# Mutating a helical minibinder against a UPF0033 domain protein

The target was a UPF0033 domain-containing protein from Alphaproteobacteria.

Target sequence: MEKTDNETINWFFKLRMSFMTKVVDIIADYVINAEGLLCPMPVLKLAKKATQVEEGAVILLRATDPMSPLDSEHFCGKKGYEFLGVNVQKIENIEVFLIKIRVKNVKK

Starting binder sequence: SSEVKERDRVVDKVIERAIRQLREDFKEEGESDEILRELIDDLRDFGEDYKERFKKHPEKYEKGYELHKESLKQ

Structure prediction before any mutation:
Amino acid sequence: MEKTDNETINWFFKLRMSFMTKVVDIIADYVINAEGLLCPMPVLKLAKKATQVEEGAVILLRATDPMSPLDSEHFCGKKGYEFLGVNVQKIENIEVFLIKIRVKNVKK
Amino acid sequence: SSEVKERDRVVDKVIERAIRQLREDFKEEGESDEILRELIDDLRDFGEDYKERFKKHPEKYEKGYELHKESLKQ
């Protein structure tokens, strides 16, 4: 089944955006640049950074792979991290996903 | 089916390539072996879950899969 790219992308982000107006206001403690990287590299960078930060830290993952929001949310579910949400930023016709998560369950 | 087996093989190769890169990065950085093992486990778990998600929603994963196949030819 083929849909227009805008309708498919809109549906995905509408489902999340209705709960994400507050996400834009959340200040990230750390920023990861994963633009241009393909799965699984954005999630790997997220996972590695999560081992290095304090309990409750907010990480902003910047990614252009359209699977990154789903991959990040799934990773958060597996680790017990909080998936705060995603915003989309357009830079020169490229969509950058701004994914925020909060690290939880930090162990010694 | 042979198509699913090929998809799984491609995912496995992409994950193993990422693990090799991770091991090299950790060797140069001198980080904890415990953290490295945890991240390798995360990558393998991610790869298995990716196969299930791809099977469940092939239309969402097709473009990414083709990019992975092409990247492995390098």
């Amino acid at each position: 089944m083929e849909k227009t790219d805008n309708e498919t992308i809109n549906w995905f982000f509408k489902l999340r955006m209705s709960f994400m107006t507050k996400v834009v206001d959340i200040i990230a403690d750390y920023v990861i640049n994963a633009e241009g990287l393909l799965c699984p590299m954005p999630v790997l960078k997220l996972a590695k950074k999560a081992t290095q930060v304090e309990e409750g830290a907010v990480i902003l993952l910047r990614a252009t792979d359209p699977m990154s929001p789903l991959d990040s949310e799934h990773f958060c579910g597996k680790k017990g991290y909080e998936f705060l949400g995603v915003n989309v930023q357009k830079i020169e016709n490229i969509e950058v996903f701004l994914i925020k998560i909060r690290v939880k369950n930090v162990k010694k | 089916s042979s198509e699913v087996k090929e998809r799984d093989r491609v995912v496995d190769k992409v994950i193993e390539r990422a693990i090799r890169q991770l091991r090299e990065d950790f060797k140069e950085e001198g980080e904890s072996d415990e953290i490295l093992r945890e991240l390798i486990d995360d990558l393998r778990d991610f790869g298995e879950d990716y196969k299930e998600r791809f099977k469940k929603h092939p239309e969402k994963y097709e473009k990414g899969y083709e990019l992975h196949k092409e990247s492995l030819k390098q």

All structures and binding effects described here are predictions, not measurements, and may be mistaken.

## The end of helix 1 and the flanks of helix 2

The first mutant, Glu31 to Leu with Ile35 to Leu, was disfavored by the calculation relative to the starting design, which remained the baseline. In the binder's loop, Glu31 had only grazed target Gln52, and the leucine merely brushed target Lys48. Leu35, on helix 2, rested on target Thr51 as the isoleucine had. Binder Phe26 lost its contact with Lys48, so the extra hydrophobic surface apparently bought little.

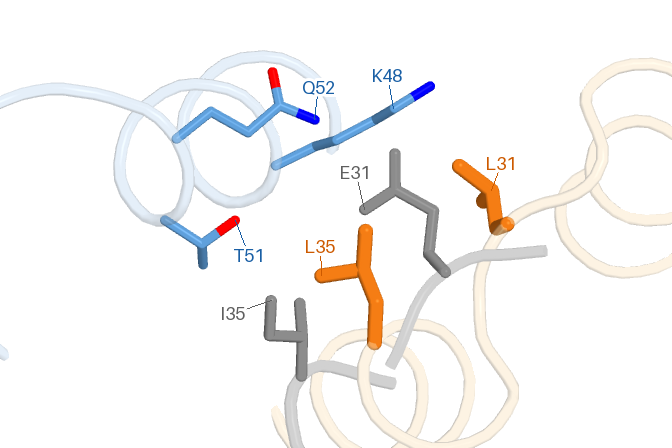
Ile35 to Leu and Glu31 to Leu near target Lys48, Thr51 and Gln52, with old side chains in gray, new ones in orange and target residues in blue. Only one of the repeated predictions is pictured each time, with dashes for its possible hydrogen bonds; the discussion ignores those that don't recur across predictions.

The calculation also disfavored Ile35 to Val with Tyr50 to Phe. The shorter valine hardly reached target Thr51. Further along helix 2, the ring at 50, now without its hydroxyl, exchanged target Cys39 for Met67, and binder Leu67 came away from target Leu38. Looser packing in either region could have been responsible.

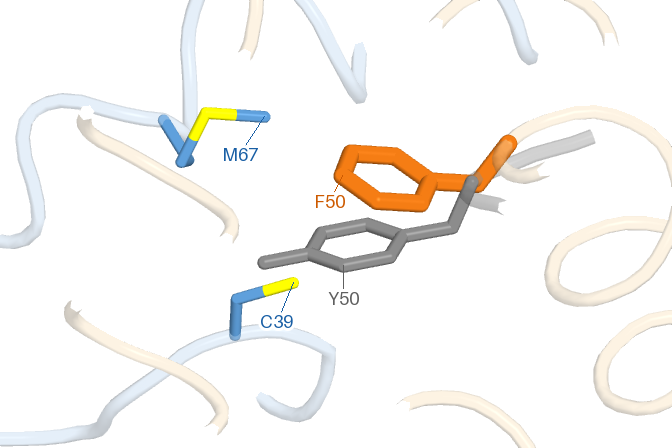
Tyr50 to Phe, with target Cys39 and Met67.

Phe26 to Ser with Asp49 to Ala made essentially no difference. The serine, on helix 1, gave up the ring's contact with target Lys48. Ala49, on helix 2, still touched target His74, but could keep neither the hydrogen bond to it nor the salt bridge to target Lys78. Binder Asp45 and Asp42, respectively, took over those interactions, which may explain the tolerance. The baseline was retained.

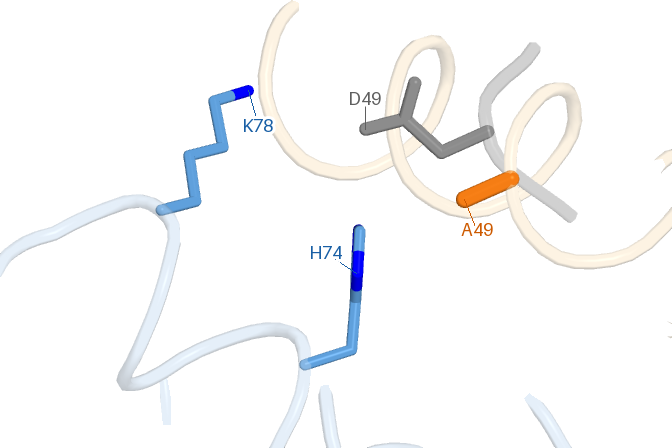
Asp49 to Ala, with target His74 and Lys78.

Glu29 to Tyr with Ile35 to Val was strongly disfavored. No reliable binding arrangement emerged, leaving only the old contacts to reason from. Glu29, on helix 1, had formed a salt bridge with target Lys48, which a neutral tyrosine cannot do. Valine had already reached target Thr51 poorly, so both mutations may have weakened this end of the interface.

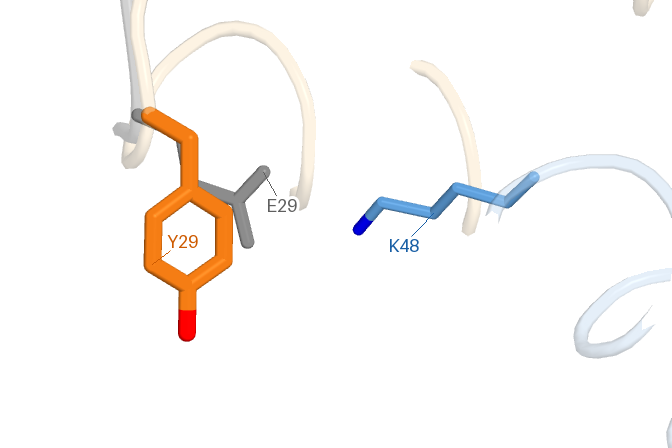
Glu29 to Tyr, with target Lys48.

The calculation went against Phe26 to Ile with Asp49 to Glu. Ile26 made only glancing contact with target Lys48, while Glu49 preserved the aspartate's interactions with target His74 and Lys78. Since the earlier Ser26 mutant had lost the Lys48 contact altogether without penalty, the contacts do not readily explain this result.

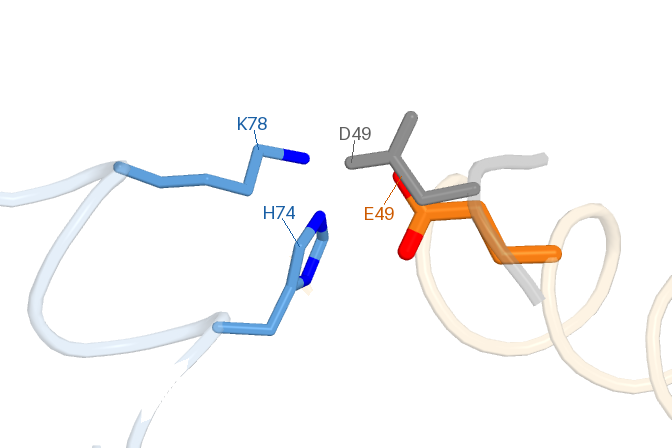
Asp49 to Glu, with target His74 and Lys78.

Glu38 to Tyr with Phe46 to Arg was heavily disfavored, and the binder could not be placed with any certainty. Both residues lay on helix 2. Glu38 had paired with target Lys79, and Phe46 had sat centrally against target Cys39, Pro40, Val43 and Asp71. Putting a charge into that largely nonpolar patch was probably costly, although the loss of the acid at 38 may have contributed.

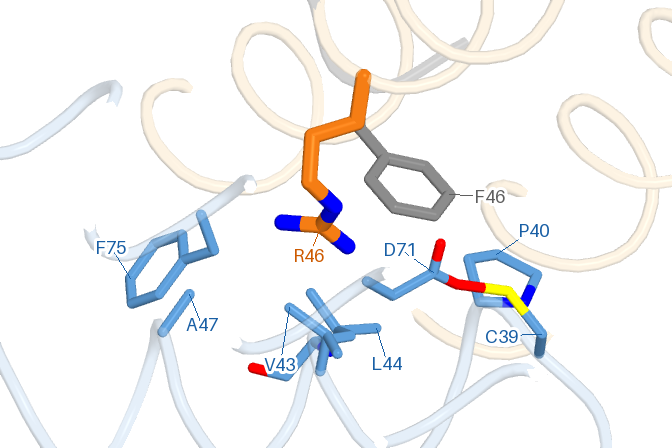
Phe46 to Arg, with target Cys39, Pro40, Val43, Leu44, Ala47, Asp71 and Phe75.

## The loop and helix 3

Glu31 to Asp with Ile35 to Leu was favored by the calculation and became the baseline. Where the glutamate had skimmed target Gln52, the shorter aspartate formed a salt bridge with target Lys48, and Leu35 lay against both Lys48 and Thr51. Binder Gln21, Leu39 and Tyr61 picked up target Met41, Leu44 and Leu70, respectively. Binder Phe26 and Glu38 lost their lysine partners, and Asp49 its hydrogen bond to target His74.

The first mutant had also carried Leu35, so the difference between the two came down to Asp versus Leu at 31. A short acid presumably suited the neighboring lysine better. What Leu35 added by itself remained unknown.

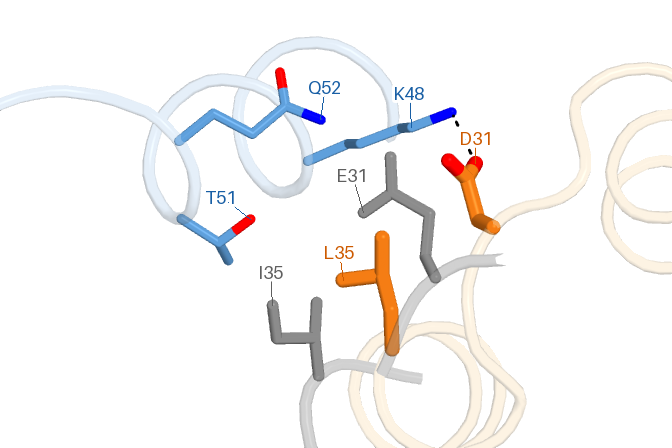
Ile35 to Leu and Glu31 to Asp, with target Lys48, Thr51 and Gln52.

The calculation favored Glu24 to Arg, Tyr61 to Phe and Leu67 to Arg together, and all three were carried forward. Position 24, on helix 1, had no lasting contact with the target before or after. On helix 3, Phe61 stayed against target Met67 and Leu70, a nonpolar surface suited to a plain ring, while dropping the hydrogen bond that tyrosine had made to target His74 in the baseline. Binder residue 67 moved from target Pro66 to light contact with Leu38 and Asp65.

Meanwhile, binder Asp49 regained its hydrogen bond to His74, and Arg53 donated one to the backbone of target Leu70. These adjustments may have helped, but no single mutation could be credited.

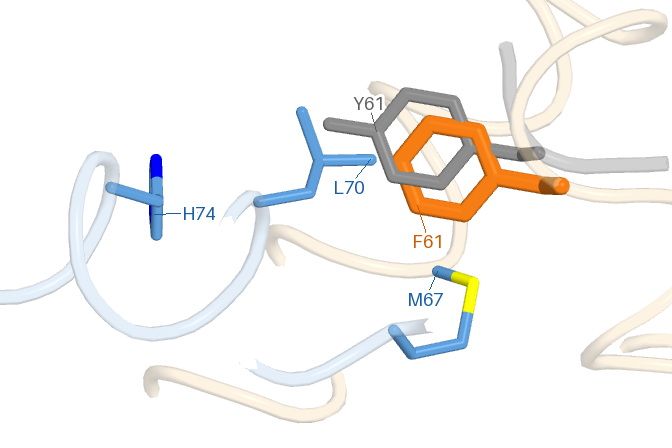
Tyr61 to Phe, with target Met67, Leu70 and His74.

## Around target Leu44 and the middle of helix 2

Leu22 to Phe with Glu38 to Ser was neither favored nor disfavored, and was not kept. On helix 1, the larger ring retained target Leu44 and extended to Lys48, but binder Leu43 lost its own contact with Leu44, suggesting a trade more than a gain. Ser38 did not engage the target, though in this baseline Glu38 had been only loosely associated with target Thr51 and Lys79.

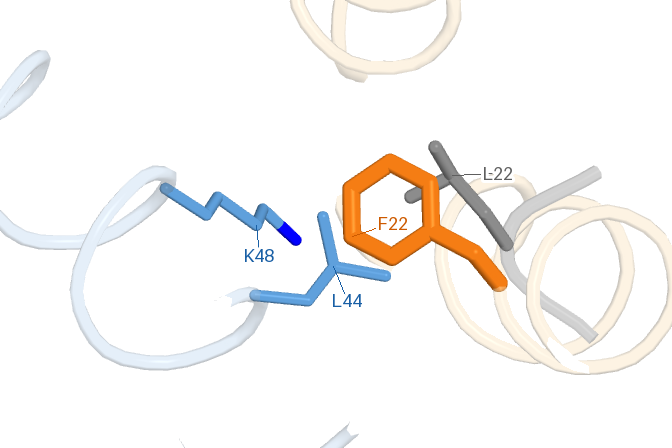
Leu22 to Phe, with target Leu44 and Lys48.

Gln21 to Glu with Leu43 to Ile, conservative as it looked, was strongly disfavored. Gln21, on helix 1, had leaned on target Met41, which the glutamate scarcely reached. Leu43, on helix 2, had spanned target Pro40 and Leu44, whereas isoleucine held only Leu44. Binder Arg53 also lost its bond to the target backbone. Branching nearer the main chain may have spoiled the fit at 43, and a charge beside methionine may have added to the cost.

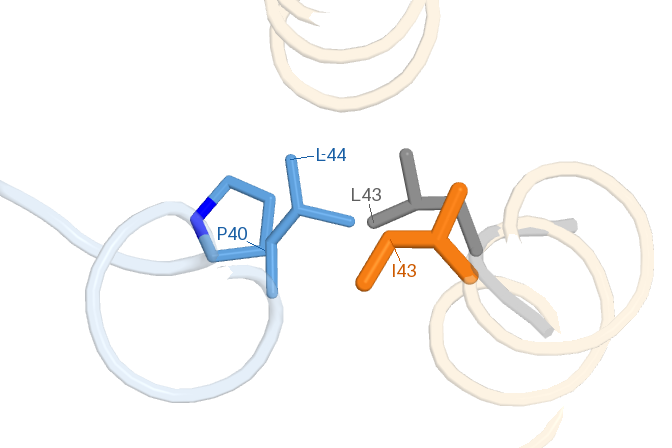
Leu43 to Ile, with target Pro40 and Leu44.

The calculation came down heavily against Asp31 to Leu, Leu39 to Met and Phe46 to Tyr, and gave no dependable model of the complex. This mutant removed the loop's salt bridge to target Lys48, put a more flexible chain where helix 2 met target Ala47 and Lys48, and added a hydroxyl to the ring over target Pro40 and Val43. Leu31 had been part of a disfavored mutant before, but any of the three could have mattered.

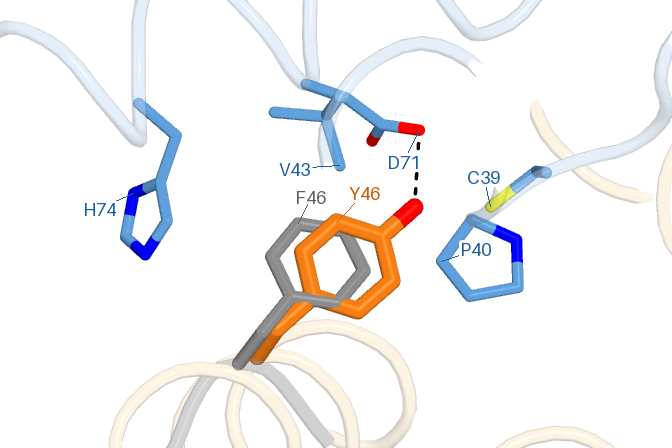
Phe46 to Tyr, with target Cys39, Pro40, Val43, Asp71 and His74.

Leu39 to Tyr with Asp49 to Leu was also strongly disfavored, and the binder's position was left uncertain. Leu39 had fitted against target Ala47 and Lys48, where a tyrosine might be too bulky. Leu49 could not reproduce the polar bonds to target His74 and Lys78. The Ala49 mutant had managed without those, which put somewhat more suspicion on position 39.

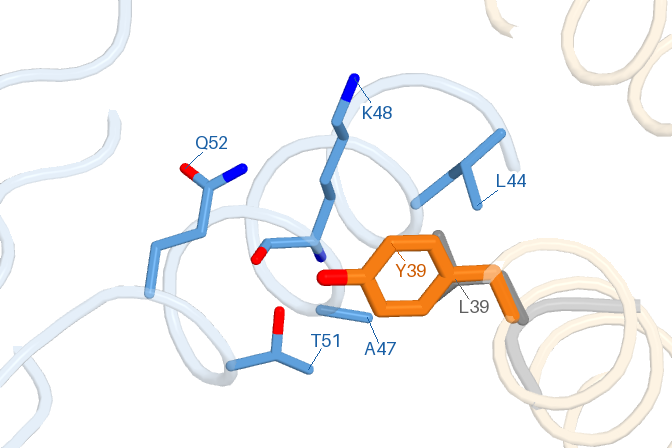
Leu39 to Tyr, laid onto the earlier design's pose, with target Leu44, Ala47, Lys48, Thr51 and Gln52.

Leu39 to Gln with Arg53 to Tyr was disfavored by a wide margin. Glutamine replaced the packing against target Ala47 and Lys48 with a hydrogen bond to the backbone of target Leu44. Tyr53, further along helix 2, touched target Leu70 but lacked the arginine's backbone bond there and its contact with target His74. Binder Tyr50 gained target Met67 and Leu70, but binder Leu22, Leu35 and Phe46 each lost a partner. One new hydrogen bond seemed a poor return for that much nonpolar contact.

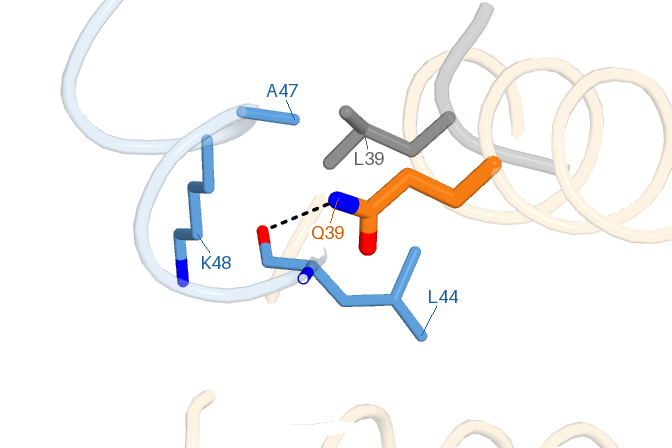
Leu39 to Gln, with target Leu44, Ala47 and Lys48.

Ala18 to Pro, Leu35 to Val and Phe46 to Ser together were sharply disfavored, with no trustworthy complex to inspect. Ala18 had rested against target Pro40, and proline there would be expected to distort helix 1. Valine shortened the reach toward target Thr51, and serine would leave much of the patch around target Val43 uncovered. Each was a plausible cause.

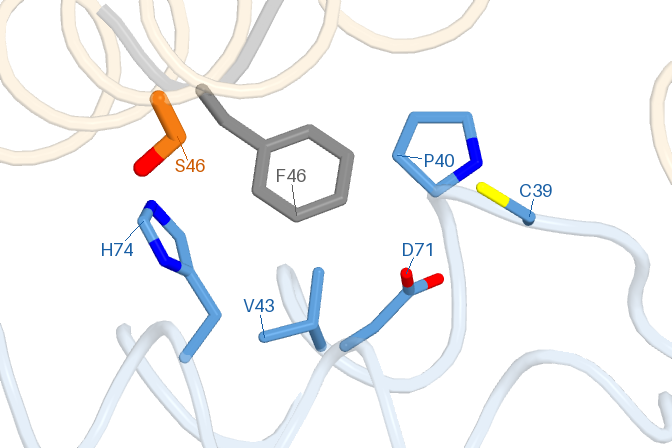
Phe46 to Ser, laid onto the earlier design's pose, with target Cys39, Pro40, Val43, Asp71 and His74.

## Facing target Val43, His74 and the lysines

The calculation was indifferent to Leu22 to Tyr with Asp49 to Ser, so the baseline stood. Tyr22 covered target Leu44 as leucine had. Ser49 kept a hydrogen bond to target His74 but lost the salt bridge to Lys78, and binder Arg53 released the target backbone. As with alanine, the charge at 49 appeared dispensable.

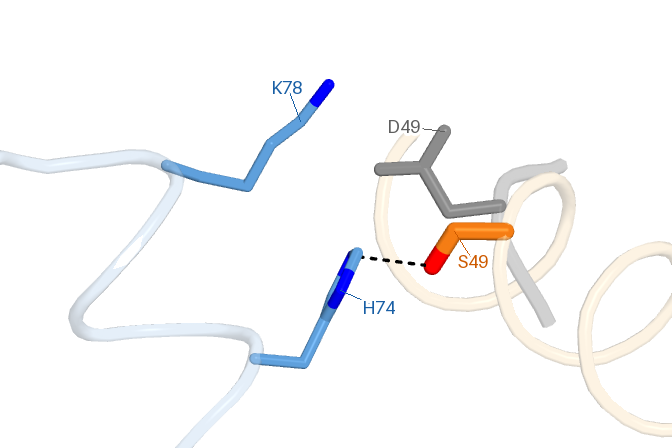
Asp49 to Ser, with target His74 and Lys78.

Phe46 to Ile with His68 to Met was favored, giving a new baseline. Isoleucine kept target Val43 and Asp71, gave up Cys39 and Pro40, and added His74. On helix 3, Met68 made weaker contact with target Cys39 than the histidine had. Binder Tyr50 now reached Pro40, Glu38 recovered its salt bridge to target Lys79, and Asp45 hydrogen-bonded to His74, while Asp49 lost its polar bonds and Arg53 its backbone bond.

Unlike Arg, Tyr or Ser, isoleucine kept position 46 wholly nonpolar, and its smaller size may have let helix 2 settle differently. Its effect was not separated from that of Met68.

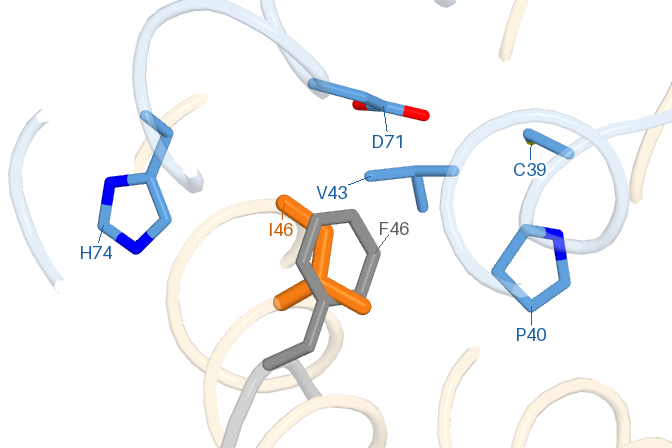
Phe46 to Ile, with target Cys39, Pro40, Val43, Asp71 and His74.

The calculation disfavored Glu38 to Gln, Leu43 to Asn and Arg53 to Lys in combination. Gln38 lost the salt bridge to target Lys79. Asn43 held target Leu44 but not Pro40, as Ile43 had done. Lys53 abandoned the arginine's contact with target Leu70 and salt bridge to Asp71, and only skirted Met67 and His74. New contacts from binder Gln21, Phe26 and Ile46 apparently did not compensate.

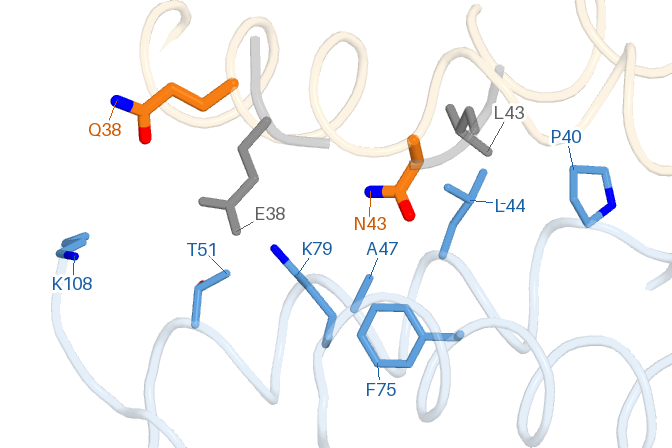
Leu43 to Asn and Glu38 to Gln, with target Pro40, Leu44, Ala47, Thr51, Phe75, Lys79 and Lys108.

Glu38 to Lys with Asp45 to Gln was disfavored as well. Lys38 put a positive charge where an acid had paired with target Lys79, and found no partner. Gln45 still lay against target Lys78 but lost the hydrogen bond to His74. Binder Asp49 resumed its bonds to those two residues, yet removing two acids from helix 2 probably left it a poorer match for this basic surface.

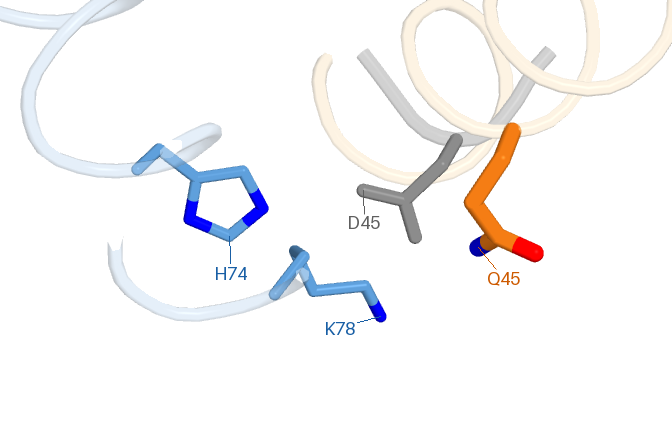
Asp45 to Gln, with target His74 and Lys78.

Glu29 to Lys with Asp42 to Glu was strongly disfavored by the calculation. The charge reversal at 29 abolished a salt bridge to target Lys48. Glu42, on helix 2, kept its bridge to target Lys79 and added contact with Leu44, but binder Glu38 lost Lys79, Leu35 lost target Thr51, and Leu39 lost target Ala47. Repulsion from Lys48 may have loosened this end, although the longer acid at 42 could also have displaced its neighbors.

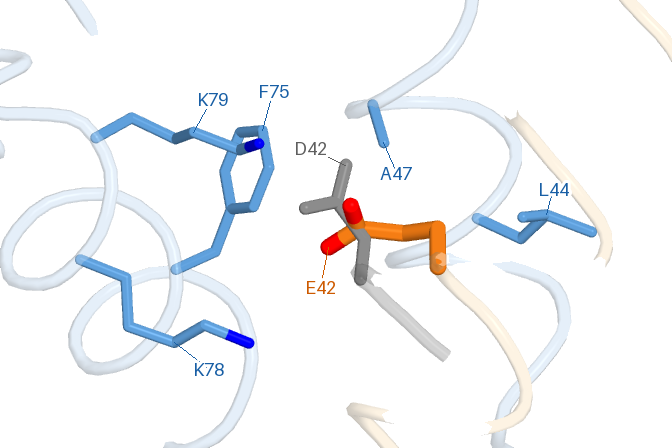
Asp42 to Glu, with target Leu44, Ala47, Phe75, Lys78 and Lys79.

## The resulting complex

The best design was the baseline established by Phe46 to Ile and His68 to Met, which also carried Arg24, Asp31, Leu35, Phe61 and Arg67. The calculation favored it greatly over the start, and its interface was predicted with confidence.

Final binder sequence: SSEVKERDRVVDKVIERAIRQLRRDFKEEGDSDELLRELIDDLRDIGEDYKERFKKHPEKFEKGYERMKESLKQ

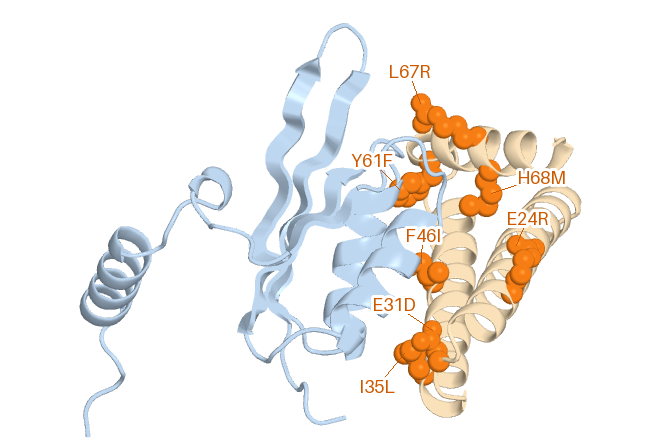
The whole final complex, with the target in pale blue, the binder in pale orange and side chains that differ from the start as orange spheres.

## What this target wants from a binder

The predictions favored a nonpolar strip along helix 2, with binder Leu35 on target Thr51, Leu39 on Ala47 and Lys48, Leu43 across Pro40 and Leu44, and Ile46 over Val43. Helix 1 supported it through Ile15 and Ala18 on target Pro40 and Leu22 on target Leu44. Binder Tyr50, Phe54 and Phe61 covered the target surface around Met67 and Leu70.

Around that strip, the predictions favored complementary charges: binder Glu29 and Asp31 for target Lys48, Glu38 and Asp42 for Lys79, Asp45 beside His74 and Lys78, and Arg53 for Asp71. There was latitude at binder position 22 for aromatic rings, and at 26 and 49 for small residues.

The choices to avoid were valine at 35, replacing the leucines at 39 or 43, polar or charged groups at 46, proline at 18, and lysines facing the target's own lysines. Because every mutant carried more than one mutation, these preferences remain inferences from computed combinations.